Designing a minibinder for the S1 motif domain of exoribonuclease 2

The target is the S1 motif domain of exoribonuclease 2 from Actinobacillus succinogenes.

Target sequence: KPEFQAEVQDCMRGGLRVQLLENGASVFVPASTIHPNKEEIQVNSDELAFYINGERRYKIGDIVNIQLTEVKEETRSLIGNLV

Starting binder sequence: SRAKIEADIYIRFFQIIDIEDVEEFLKAFKKLVKLIKKNGASYLLEEIADFSVSRHGEDIKKEVEEIVRNV

A model of the two together, with the target as the first chain:
Amino acid sequence: KPEFQAEVQDCMRGGLRVQLLENGASVFVPASTIHPNKEEIQVNSDELAFYINGERRYKIGDIVNIQLTEVKEETRSLIGNLV
Amino acid sequence: SRAKIEADIYIRFFQIIDIEDVEEFLKAFKKLVKLIKKNGASYLLEEIADFSVSRHGEDIKKEVEEIVRNV
Repeated sequence: KPEFQAEVQDCMRGGLRVQLLENGASVFVPASTIHPNKEEIQVNSDELAFYINGERRYKIGDIVNIQLTEVKEETRSLIGNLV
Repeated sequence: SRAKIEADIYIRFFQIIDIEDVEEFLKAFKKLVKLIKKNGASYLLEEIADFSVSRHGEDIKKEVEEIVRNV
């Protein structure tokens, strides 16, 4: 399965928006694919950072690897998960 | 499913959050709030409103709050 490098653009409790380095495509990474318990997820909007159990796991500007899992053609949007 | 509904809402929010014109953003935001409420996802509104104010500035806070409250 191909992996893509992406840059974290936004962090919300529902997930991350990332942008592929190779072509600039925007991809949504659902929080449920990152961590199973929403109650353990916090987002600091001032730092633009995603926390799990009080530890900062991702922030805007981080480079991550993802796999694409779905293309939603009606909205022309991409969904993926971190690898 | 609930997870798919939430994902769709976040995707749509990310499509509008970068609209630079505040009046255009607020029109799109109002439509999104209607969709959120129609889908029983009002529990997302606090985060979405707070993020909108953070990105666009405190000047829109009252209008964002009014939309969330009244739509």

All structures and binding outcomes here are computed predictions, not measurements.

Trial 1. How do E6→W and A7→V alter the way the starting binder recognises the target?

Prediction: Recognition worsens greatly. Originally, binder E6 forms a salt bridge with target K38, and binder A7 rests against target F28. The variant cannot be placed reliably, so its contacts are unknown. Losing the charge pair or crowding the interface could be responsible. The starting design remains the parent sequence, the best so far and the basis for the next trial.

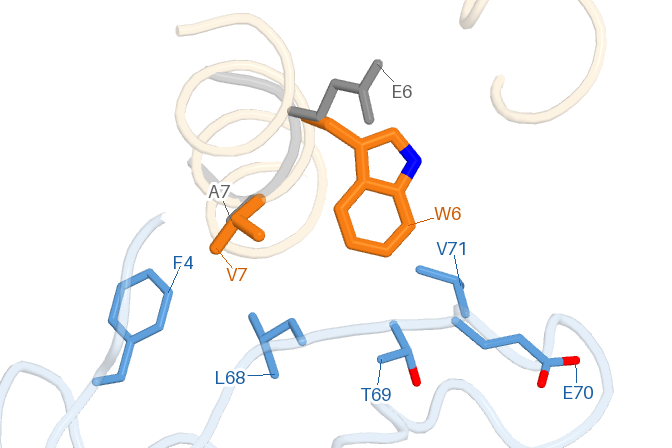
E6→W and A7→V near target L68, E70 and V71, with the old binder overlaid on the new pose; old side chains are gray, new ones orange and target residues blue. Dashes in these pictures mark polar contacts in a single prediction; a bond that most other predictions lack is treated as absent in the text.

Trial 2. Do D8→N, F51→I and R55→Q reduce the binder's affinity for the target?

Prediction: Yes, affinity seems to fall sharply, and the changes are dropped. In the parent sequence, D8 and R55 pair with target K72 and D10 respectively, while F51 lies against target D10 and M12. No dependable pose emerges for the variant. Neutral amides cannot form those salt bridges, and isoleucine lacks the broad ring, so any of the three changes might contribute.

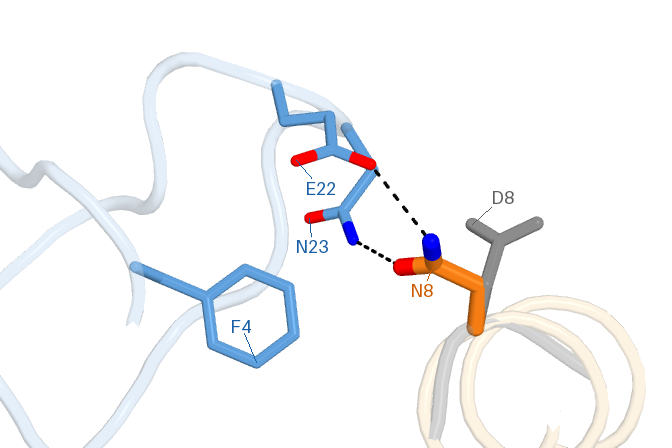
D8→N near target F4, E22 and N23, with the old binder overlaid on the new pose.

Trial 3. Does the variant with I9→L, S42→E and R55→K bind more tightly than the parent sequence?

Prediction: No, binding is weaker, and the parent sequence stays. Binder positions 9 and 42 make no consistent target contact before or after. Lysine at 55 keeps arginine's salt bridge to target D10 and likewise sits near the positive target R17. These contacts do not explain the loss.

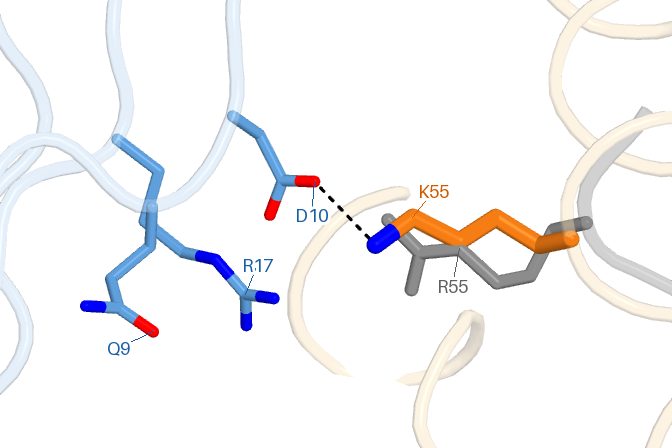
R55→K beside target Q9, D10 and R17.

Trial 4. Do A7→D, E23→D and R55→K weaken or strengthen association with the target?

Prediction: They weaken it and are discarded. Binder position 7 leaves target F28 to touch P30 and hydrogen bond with S32. Binder K55 still pairs with target D10, and position 23 stays off the interface. Elsewhere, binder Y10 loses its hydrogen bond to the target G14 backbone, and binder F14 loses contact with target D10 and its backbone hydrogen bond to R17. A charge at position 7 may unsettle the first helix, though its effect is not isolated.

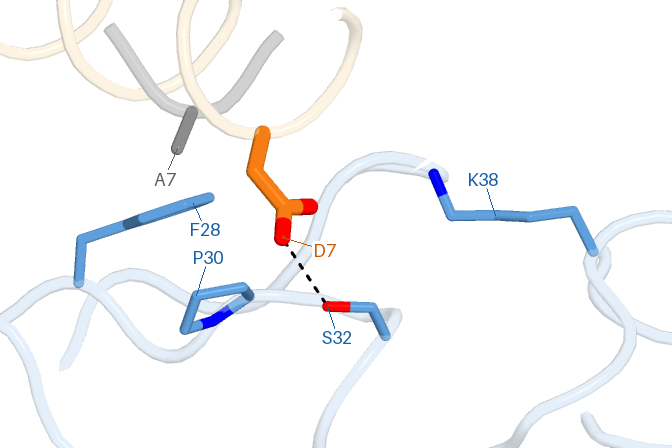
A7→D among target F28, P30, S32 and K38.

Trial 5. In terms of binding, is the variant with A3→Q and I48→F an improvement or a regression?

Prediction: A slight improvement, and both changes enter the parent sequence. Binder I48 only grazes target M12, whereas F48 packs against it. Aromatic rings suit methionine's flexible, sulfur-containing side chain, which may explain the gain. However, binder Q3 also brushes target S32, where alanine made no lasting contact, so the credit may be shared.

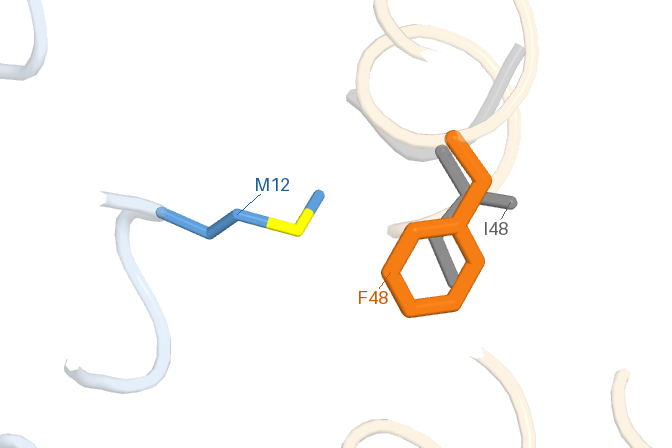
I48→F beside target M12.

Trial 6. Should the variant with Q3→A, Y10→W and F51→M bind worse than the parent sequence?

Prediction: Yes, far worse, so it is set aside. In the parent sequence, Y10 lies against target M12, G14 and F28 and hydrogen bonds to the G14 backbone, while F51 covers target D10 and M12. The variant has no trustworthy pose. Since Q3→A merely restores the starting residue, the two ring replacements are the likelier causes.

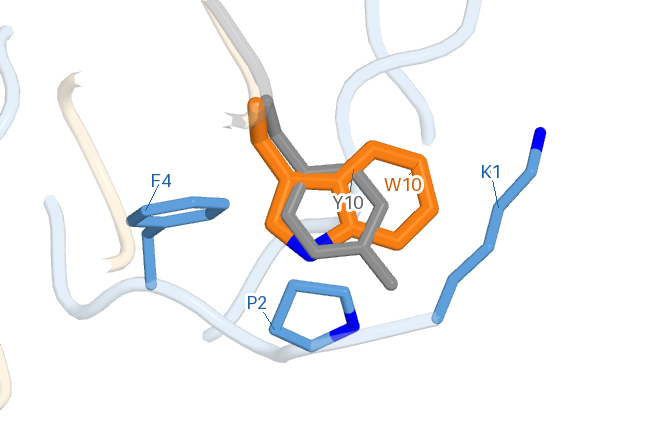
Y10→W near target K1, P2 and F4, with the old binder overlaid on the new pose.

Trial 7. How do A7→N, V22→E and I36→T alter recognition of the target?

Prediction: Recognition improves, and all three are carried forward. Binder N7 keeps alanine's contact with target F28 and also reaches P30, while binder Q3 settles against target S32. A modest, neutral polar side chain may fit here better than the charged aspartate tried earlier. Binder positions 22 and 36 remain off the interface, but could help indirectly.

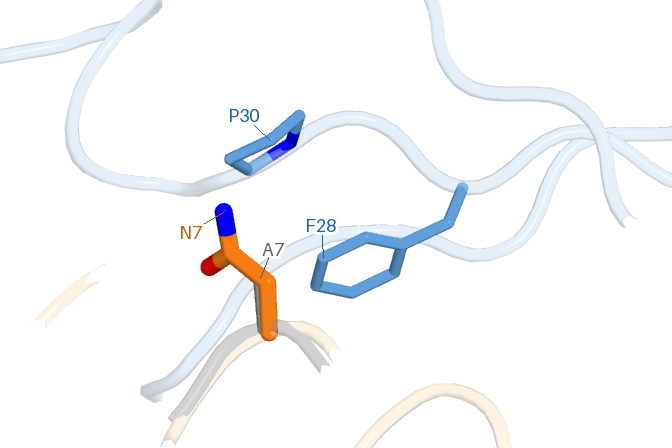
A7→N beside target F28 and P30.

Trial 8. Do Y43→D and E47→D reduce the binder's affinity?

Prediction: No, affinity seems steady, and the parent sequence is retained. Binder E47 touches target M12 and R13 and hydrogen bonds to the R13 backbone. The shorter D47 gives up M12 and that bond but forms a salt bridge with R13, plausibly an even exchange. Binder I11 gains contact with target S77, and neither residue at binder position 43 engages the target.

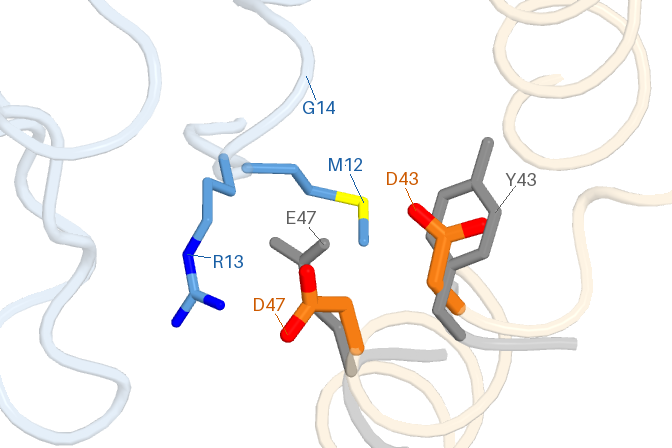
E47→D and Y43→D with target M12, R13 and G14.

Trial 9. Does the variant with F13→M, D50→E and E66→D bind more tightly than the parent sequence?

Prediction: Yes, it binds more tightly and becomes the parent sequence. Binder M13 touches target M12 as phenylalanine did, and positions 50 and 66 have no stable target contact in either form. The differences lie elsewhere: binder F14 now also reaches target G15 and L16, and binder R55 meets target L48, although binder Q3 no longer packs against target S32. Flexible methionine may let neighbouring residues seat more closely, but the three changes are not tested separately.

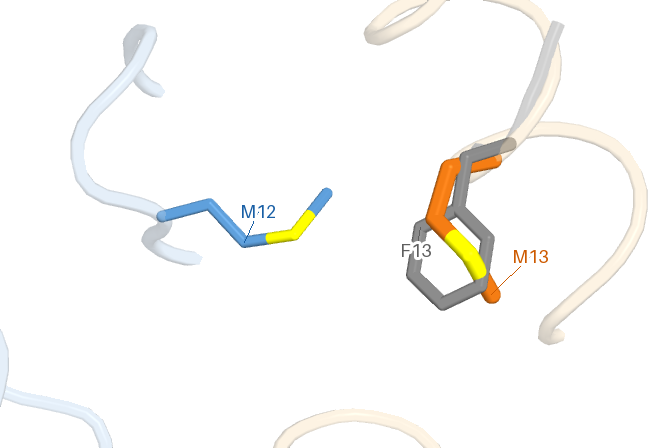
F13→M beside target M12.

Trial 10. Do K31→E, Y43→D and R55→K weaken or strengthen the association?

Prediction: They do neither and are not kept. Binder positions 31 and 43 stay clear of the target. Binder K55 preserves the salt bridge to target D10, but loses target L48 and sits near the like charge of R17; binder F14 loses target G15. Lysine thus seems tolerable here, which cautions against blaming it alone for trials 3 and 4.

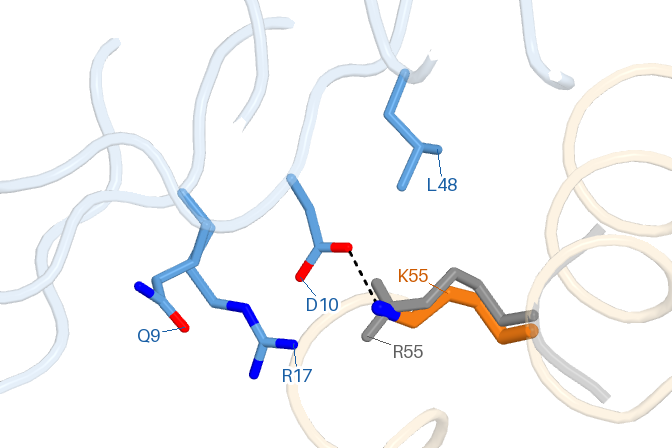
R55→K with target Q9, D10, R17 and L48.

Trial 11. For binding, is the variant with R2→M and K34→R an improvement or a regression?

Prediction: Neither; it performs on par, and the parent sequence stands. Neither binder position holds a target contact before or after. Elsewhere, binder R12 gains a salt bridge with target E74, while binder D8 loses its bridge to target K72 and binder R55 leaves target L48. These shifts may roughly cancel.

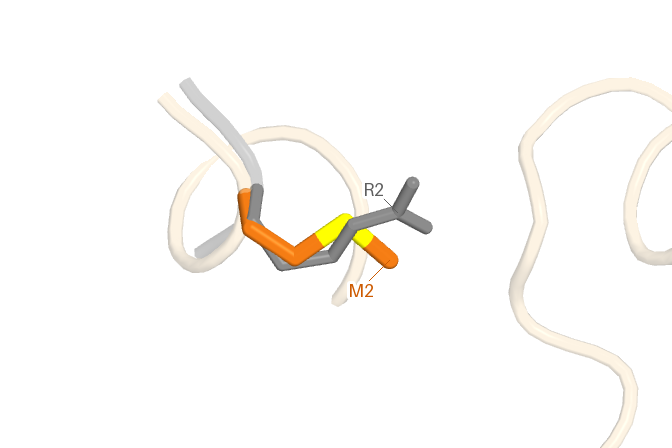
R2→M, with no target residue close enough to be drawn.

Trial 12. Should the variant with Y10→H, F14→S and F48→W bind worse than the parent sequence?

Prediction: Yes, much worse, and it is rejected. All three parent rings touch target M12, and binder F14 also spans target D10, G15, L16, R17 and F28. The variant's placement is too uncertain to read contacts from. Serine removes a ring, histidine is smaller and more polar than tyrosine, and tryptophan adds bulk, so together they probably disrupt the hydrophobic cluster.

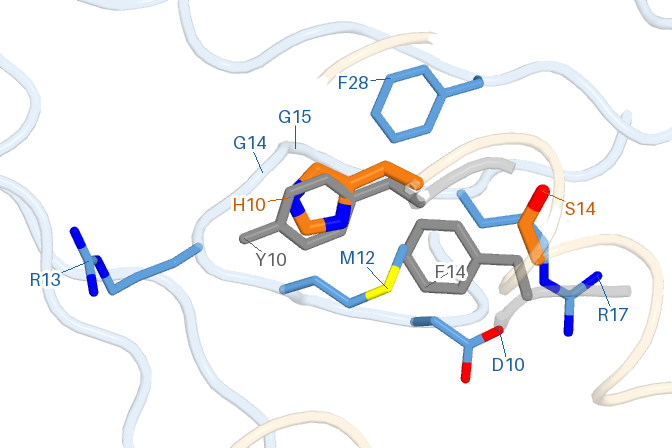
F14→S and Y10→H with target residues including M12, G14, R17 and F28.

Trial 13. How do I11→N, F14→H and F51→Y alter recognition of the target?

Prediction: Recognition worsens, so none is adopted. Binder position 11 keeps target F28 but trades I79 for a hydrogen bond to S77. Binder H14 loses target G15 and L16 while gaining C11, and binder Y51 adds a hydrogen bond to target D10. Among other shifts, binder Y10 loses its hydrogen bond to target G14, and binder D8 its salt bridge to target K72. Polar groups must shed water to enter an interface, and the new bonds may not repay that cost and the lost packing.

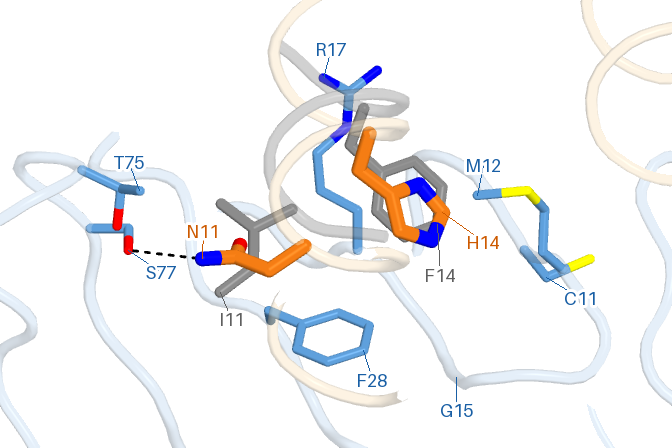
F14→H and I11→N with target residues including C11, M12, F28 and S77.

Trial 14. Do K4→Q, N7→V and Y10→M reduce the binder's affinity?

Prediction: Yes, affinity seems to drop steeply, and the parent sequence stays. Binder Q4 hydrogen bonds to target K72, which lysine only skimmed, and binder V7 keeps target F28 and P30. Binder M10 retains tyrosine's packing partners but loses the hydrogen bond to target G14. Binder F14 and R55 also lose target G15 and L48 respectively. Removing tyrosine is a plausible cause, though valine at 7 also appears in trial 1's large loss and may share the blame.

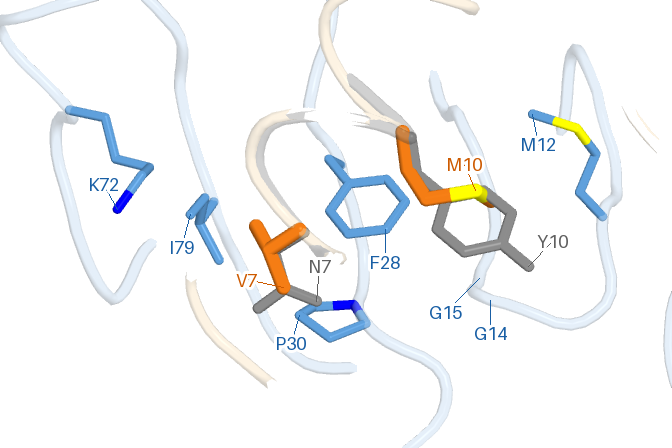
Y10→M and N7→V with target residues including M12, G14, F28 and P30.

The best design overall comes from trial 9 and is predicted to bind far better than the start, in a confidently modelled pose. It carries A3→Q, A7→N, F13→M, V22→E, I36→T, I48→F, D50→E and E66→D.

Final binder sequence: SRQKIENDIYIRMFQIIDIEDEEEFLKAFKKLVKLTKKNGASYLLEEFAEFSVSRHGEDIKKEVEDIVRNV

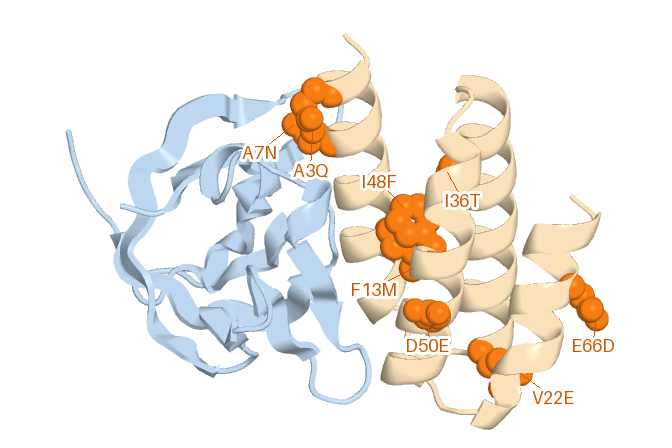
The whole final complex, with the target pale blue, the binder pale orange and side chains that differ from the start as orange spheres.

The predictions favor a binder whose first and third helices surround target M12 with hydrophobic side chains: tyrosine at 10, methionine at 13 and phenylalanine at 14, 48 and 51. Tyrosine also supplies a hydrogen bond to the target G14 backbone. Beside target F28, they favor isoleucine at binder position 11, reaching target I79, and asparagine at 7, reaching target P30. Around this core, binder E6, D8, D18 and R55 offer complementary charges to target K38, K72, R17 and D10 respectively.

The predictions disfavor replacing binder Y10, F14 or F51, placing valine or aspartate at 7, and exchanging nonpolar packing for polar groups. Since every trial combines changes, these preferences are inferred from patterns across variants.